A phenylalanine lies at the centre of the site considered here, with valine and methionine side chains beside it and acidic residues on either flank. It belongs to a Sphingomonas toxin of the RelE/ParE family, part of a type II toxin-antitoxin system, and the binder is a helical miniprotein of 64 residues. Every structure and binding outcome described here is computed, and nothing has been measured.

The target sequence is: MAEYRLTPRAQRDLDGVFDYTVARWGVAQAMRYTDFIEAACADAAEAPQQAQGCANIRPGYRRRSVEQHVVYFRPTSYGIAVIRILHQRMDATRHL

The starting binder sequence is: QKLSKEDKKKLKKMVKEIKKKMEKSGKTSPRHRIEYFRQQRTVFKEAFGYNPDEVLDLFYELLQ

Modelled complex:
Amino acid sequence: MAEYRLTPRAQRDLDGVFDYTVARWGVAQAMRYTDFIEAACADAAEAPQQAQGCANIRPGYRRRSVEQHVVYFRPTSYGIAVIRILHQRMDATRHL
Amino acid sequence: QKLSKEDKKKLKKMVKEIKKKMEKSGKTSPRHRIEYFRQQRTVFKEAFGYNPDEVLDLFYELLQ
Repeated sequence: MAEYRLTPRAQRDLDGVFDYTVARWGVAQAMRYTDFIEAACADAAEAPQQAQGCANIRPGYRRRSVEQHVVYFRPTSYGIAVIRILHQRMDATRHL
Repeated sequence: QKLSKEDKKKLKKMVKEIKKKMEKSGKTSPRHRIEYFRQQRTVFKEAFGYNPDEVLDLFYELLQ
């Protein structure tokens, strides 16, 4: 089974999304939303090369949109390493 | 005003136990704690008479 693993920075991104969502819509919605993000990570890990490339921003990175966020990741031997989880309106060149 | 004094005391005791277990396992983020609490849904429903989801926000606050 392919795995996804979050870098420390990506984990902080996910924690921030969770806390932000709790403040606005409560814990139940925050759990659902971050579950969607992690499901997208698991899906990307199964077929990393099907995701959009990010060569113009960072060579070797790929991205997957989920809801209002974009998961940036790098394929690995075990699946993927998730590098960042950024809101879709953020400029990736400024945050990668 | 959502829980009786007895229910609040019971919930605080459960939170203390969950915190101890999660620190031992290394899974200390609020999301993991909430997931553990939710997994005990049947026990919490019987103990508190509420839908466990309705106490999740208080549980989150107590984990902070």

In the starting model, the binder's second helix sets Arg31 against the target's Asp35 and Glu38, and Ile34 against its Val27 and Met31. The binder's third helix contributes Leu56, Asp57 and Tyr60, which gather around the target's Val27. Substitutions always refer to the binder, and each variant is made from, and compared with, the current lead, initially the starting design.

The first variant, L56R/D57E, replaces a leucine that rests on the target's Val27 and an aspartate that hydrogen bonds to that residue's backbone. It is predicted to weaken binding, and no reliable pose emerges. A charge beside the valine or a longer reach to the backbone could be responsible, but the two are not separated.

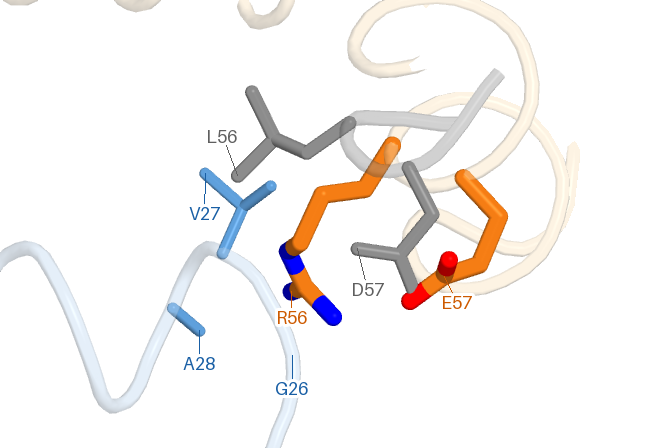
L56R/D57E, overlaid on the earlier pose near the target's Gly26, Val27 and Ala28, with old side chains in gray, new ones in orange and target residues in blue. In every panel, a dashed line is a polar contact in that particular model; the text counts only contacts that most of the models share.

D53Q alters a loop aspartate just before the binder's third helix, with no persistent target contact. Predicted binding weakens, and the complex becomes uncertain. The contacts offer no explanation, although an aspartate in such a place can stabilize the start of a helix.

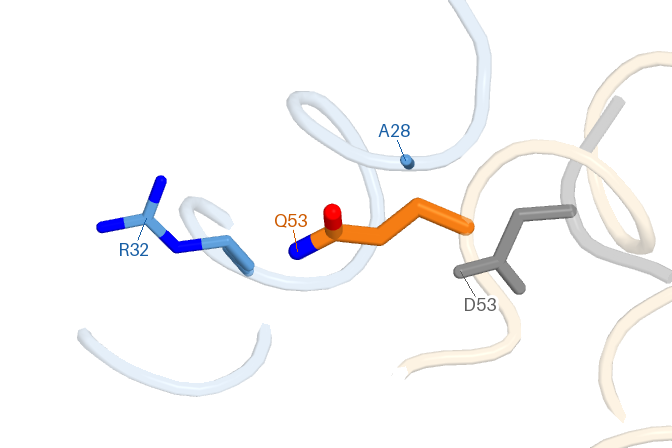
D53Q with the target's Ala28 and Arg32.

R31L/Y60V changes the arginine paired with the target's Asp35 and Glu38, along with a tyrosine that covers its Phe18, Val22 and Val27 and hydrogen bonds to its Asp19. The pair is predicted to weaken binding and leaves the binder without a dependable placement. Neither aliphatic replacement can make its predecessor's polar interactions, which may account for the loss.

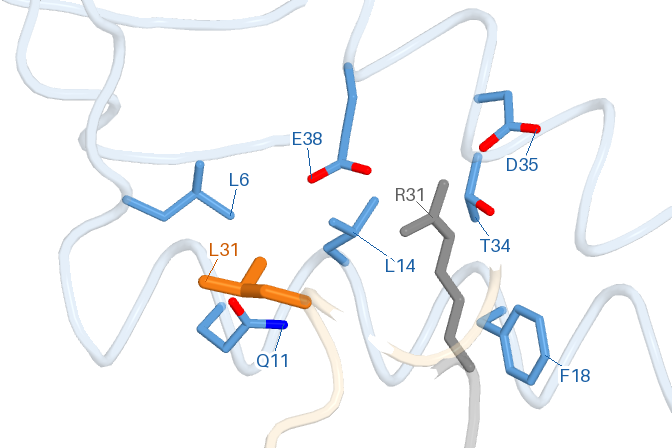
R31L from R31L/Y60V, overlaid on the earlier pose, with target residues including Phe18, Asp35 and Glu38.

R31K/Y60L revisits the same salt-bridging arginine and packing tyrosine. Weaker binding is again predicted, with no trustworthy pose. Keeping a positive charge is not enough in this combination, perhaps because lysine lacks arginine's broad hydrogen-bonding group or because leucine cannot stand in for the ring.

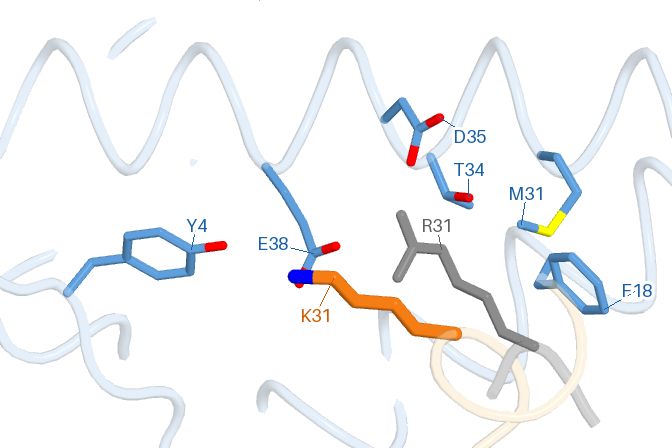
R31K from R31K/Y60L, overlaid on the earlier pose, with target residues including Met31, Asp35 and Glu38.

P52L/L56Y replaces a loop proline that has no regular target contact and the leucine on the target's Val27. This variant is predicted to weaken binding, and its docking is unresolved. Losing the proline may loosen the loop, but the effect of either substitution alone is unknown.

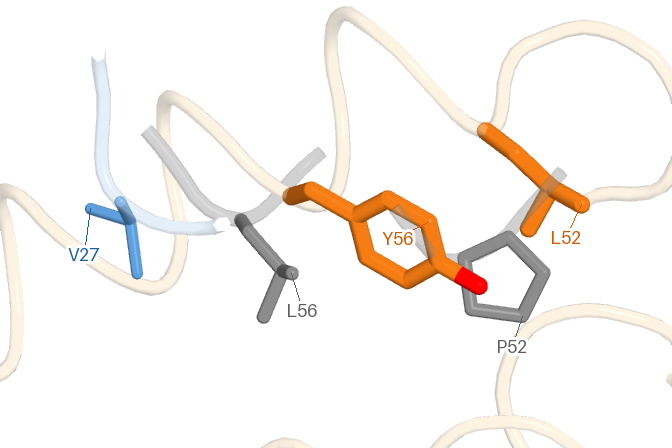
P52L/L56Y, overlaid on the earlier pose, beside the target's Val27.

R31Y/L56V exchanges the arginine at the target's acidic pair and the leucine at its Val27. The prediction is weaker binding, without a credible pose. Tyrosine cannot form salt bridges and valine has less reach than leucine, so both may contribute. The starting design remains the current lead.

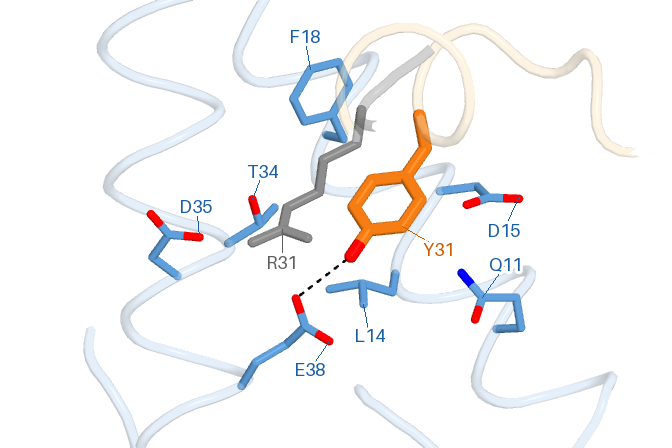
R31Y from R31Y/L56V, with target residues including Phe18, Asp35 and Glu38.

R33V/E35K alters two residues of the binder's second helix: Arg33, which makes no lasting target contact, and Glu35, which only grazes the target's Met31. It is predicted to strengthen binding and becomes the current lead. The new Lys35 lies against Met31 and forms salt bridges with the target's Asp35 and Glu38, while the binder's Arg31 gains packing against the target's Thr34. Val33 makes no steady contact. Turning a likely repulsion into an attraction is the most plausible cause, though E35K is not tested alone.

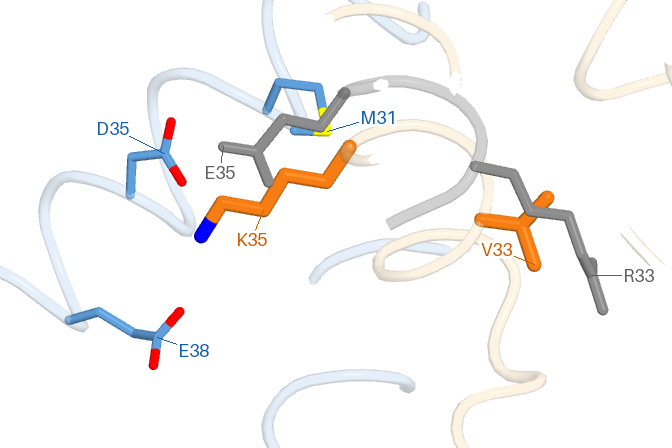
R33V/E35K with the target's Met31, Asp35 and Glu38.

R31F/I34A acts on two well-connected residues. In the current lead, the binder's Arg31 touches the target's Phe18, hydrogen bonds to its Thr34 and pairs with its Asp35 and Glu38, while the binder's Ile34 sits on Phe18, Val27 and Met31. The variant is predicted to weaken binding sharply, and no convincing complex forms. It probably gives up both charge pairing and hydrophobic filling.

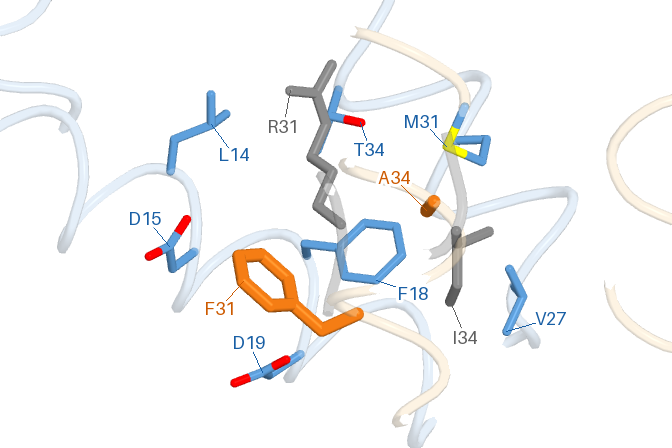
R31F/I34A with target residues including Phe18, Val27, Met31 and Thr34.

I34V/L56Y changes that same isoleucine and the leucine that now contacts the target's Val27 and Ala28. Stronger binding is predicted, and both substitutions are carried forward. Val34 and Tyr56 keep their predecessors' partners, but the binder's Arg31 gains a salt bridge to the target's Asp15 while losing one to Asp35 and its hydrogen bond to Thr34. A smaller side chain at one position and a larger one at the other may let the helices settle differently. Tyrosine at 56 is evidently acceptable here, so its earlier result may reflect P52L or the different background.

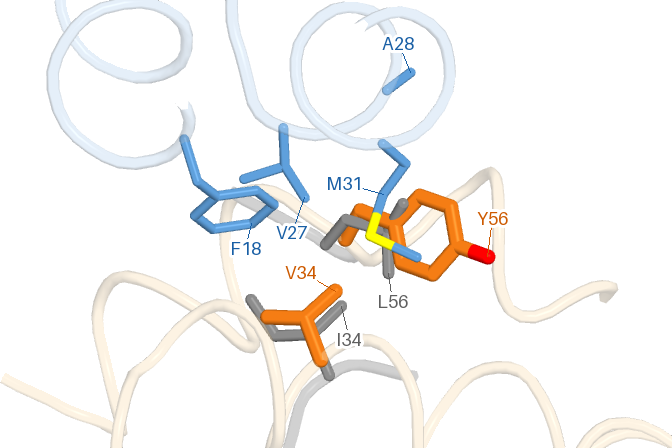
I34V/L56Y with the target's Phe18, Val27, Ala28 and Met31.

R31K/R38Y replaces two binder arginines. Arg31 now hydrogen bonds to the target's Gln11, lies along its Leu14, Phe18 and Thr34, and bridges its Asp15 and Glu38; Arg38 leans on the target's Met31 and pairs with its Asp35. Predicted binding weakens greatly, and the pose cannot be assigned with confidence. Lysine is unlikely to satisfy so many partners at once, and tyrosine removes a positive charge from an acidic surface.

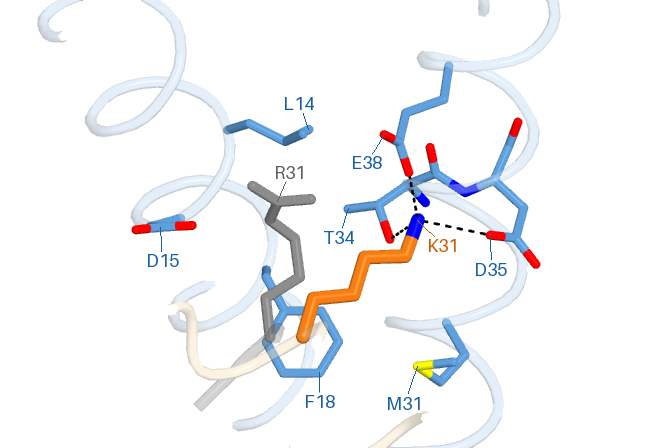
R31K from R31K/R38Y, with target residues including Asp15, Phe18 and Glu38.

R31M/K35W changes the arginine spanning the target's Asp15 and Glu38 and the lysine that engages its Met31, Asp35 and Glu38. This too is predicted to weaken binding severely, with no reliable arrangement of the chains. Both replacements offer hydrophobic surface, but that presumably cannot compensate for the lost salt bridges.

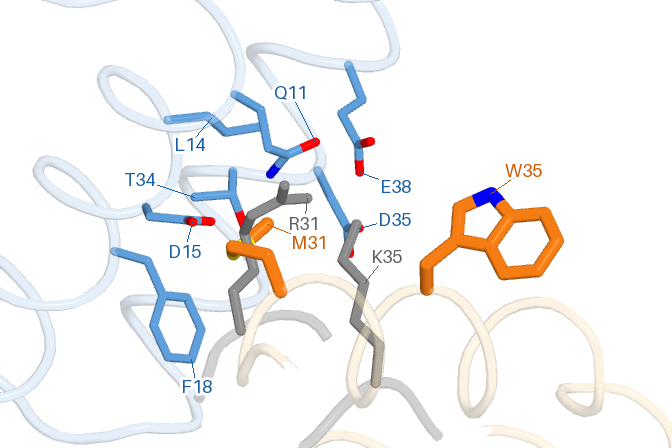
R31M/K35W with target residues including Asp15, Asp35 and Glu38.

V34I/R38K replaces the valine on the target's Phe18, Val27 and Met31, and the arginine on its Met31 and Asp35. Although chemically conservative, the pair is predicted to weaken binding markedly. Ile34 retains the same partners, whereas Lys38 only brushes Met31 and makes no salt bridge. Elsewhere, the binder's Tyr60 recovers its hydrogen bond to the target's Asp19, and Tyr56 leaves the target's Ala28. The lost arginine contacts are the clearest suspect, but undoing I34V may also count.

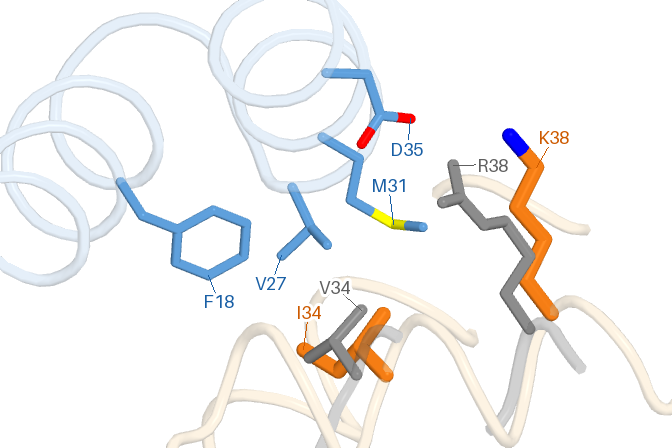
V34I/R38K with the target's Phe18, Val27, Met31 and Asp35.

F44Y/Y50D alters aromatic residues in the binder's second helix and the following loop, neither in steady contact with the target. Predicted binding is essentially unchanged, and the current lead is kept. The new residues also stay clear of the target, and the same shifts at the binder's Tyr60 and Tyr56 recur.

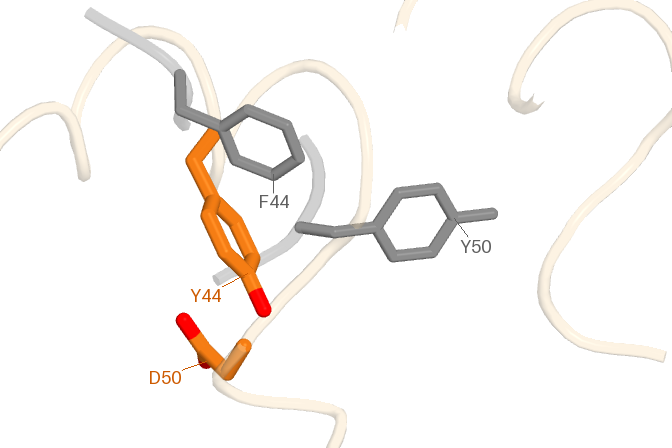
F44Y/Y50D, with no target residue near enough to be drawn.

K9A removes a lysine from the binder's first helix, where it has no consistent target partner. The substitution is predicted to strengthen binding and joins the current lead. Ala9 makes no steady contact either. The binder's Tyr60 again gains the bond to the target's Asp19 and Tyr56 loses Ala28, but the preceding two variants share these shifts, so they do not explain the gain. Alanine's preference for helices may help indirectly.

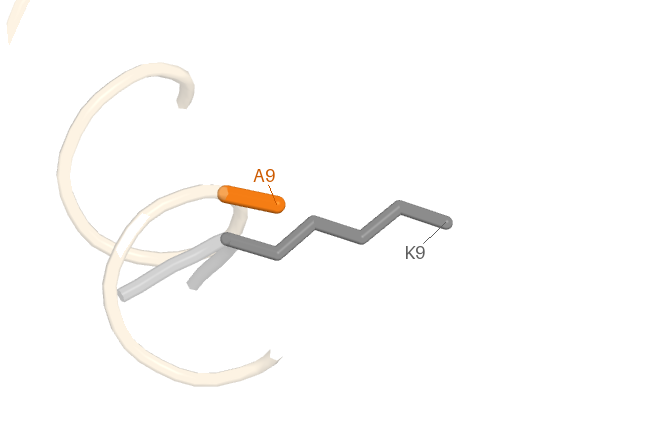
K9A, with no target residue within drawing range.

D53Q/E61A removes acidic side chains from the binder's loop and third helix, neither of which regularly touches the target. Much weaker binding is predicted, and the docking becomes uncertain. The contacts do not account for this, though it agrees with the earlier result for D53Q.

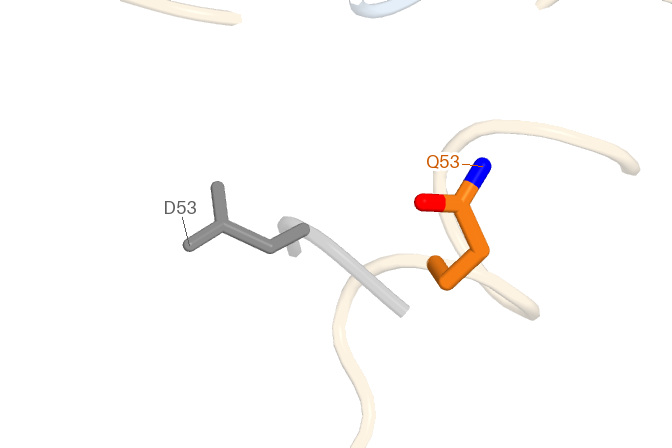
D53Q from D53Q/E61A, overlaid on the earlier pose, with no target residue close enough to show.

S25K/E46A changes a serine in the binder's first helix and a glutamate in its second, both without stable target contacts. The variant is predicted to strengthen binding and becomes the current lead. Neither new residue engages the target. A more positive net charge may suit the acidic site, or the helices may be better supported, but K9A helped while removing a positive charge, so charge is no general rule.

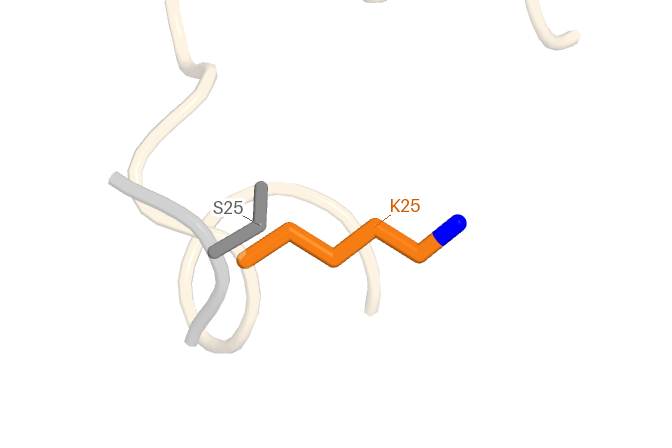
S25K from S25K/E46A, with no target residue near enough to appear.

D53Q is then applied alone to this lead, in which the loop aspartate still lacks a steady target contact. It is predicted to weaken binding substantially. Yet Gln53 now rests on the target's Ala28, and the binder's His32 gains a hydrogen bond to the target's Gln11. Added contacts therefore need not mean improvement, and the aspartate may matter for the binder's own shape.

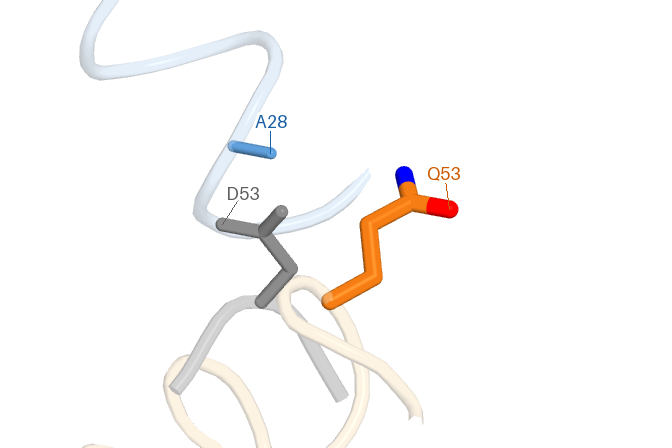
D53Q beside the target's Ala28.

K2E/Y50D places acids at two binder loop positions that have no persistent target contacts. Predicted binding weakens, and the variant is set aside. Neither new residue finds a target partner. Added negative charge may be unfavorable, although Y50D was tolerated alongside F44Y in an earlier lead.

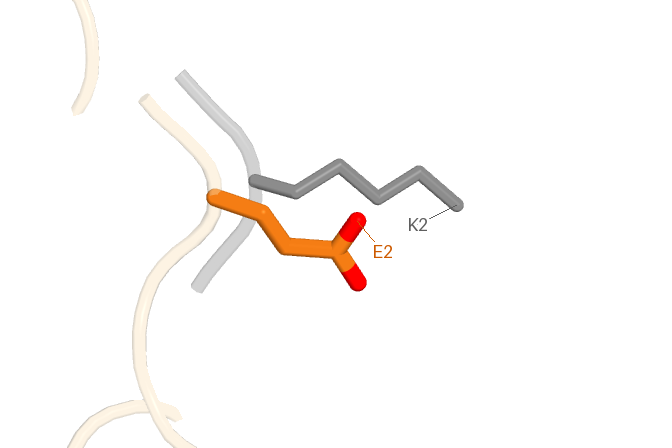
K2E from K2E/Y50D, with no target residue close enough to be drawn.

The best design overall is thus the lead reached with S25K/E46A, carrying K9A/S25K/R33V/I34V/E35K/E46A/L56Y relative to the start. It is predicted to bind far more strongly than the starting design, and its interface is modelled with confidence.

Its sequence is: QKLSKEDKAKLKKMVKEIKKKMEKKGKTSPRHVVKYFRQQRTVFKAAFGYNPDEVYDLFYELLQ

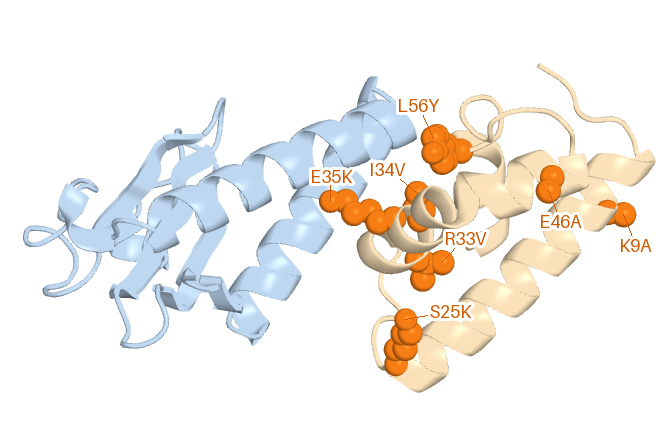
The final complex, with the target in pale blue, the binder in pale orange and side chains that differ from the start as orange spheres.

For this target, the predictions favor a hydrophobic centre bordered by long, positively charged side chains. The binder's Val34 sits on the target's Phe18, Val27 and Met31, with Tyr56 covering Val27 and Met31, and Tyr60 covering Phe18, Val22 and Val27 while hydrogen bonding to Asp19. The binder's Asp57 holds the backbone of the target's Val27, and its Ser29 hydrogen bonds to the target's Asp15. Along the acidic border, the favored binder residues are arginine at 31, reaching the target's Gln11, Asp15 and Glu38; lysine at 35, reaching its Thr34, Asp35 and Glu38; and arginine at 38, pairing with its Asp35. All three also pack against the target.

The predictions disfavor an acid at binder position 35, uncharged replacements for these basic residues, lysine in place of either arginine, and smaller aliphatic residues at 60, although each preference rests on paired substitutions. The most directly supported caution is to avoid glutamine in place of the binder's Asp53, a residue that matters in the models despite making no steady contact with the target.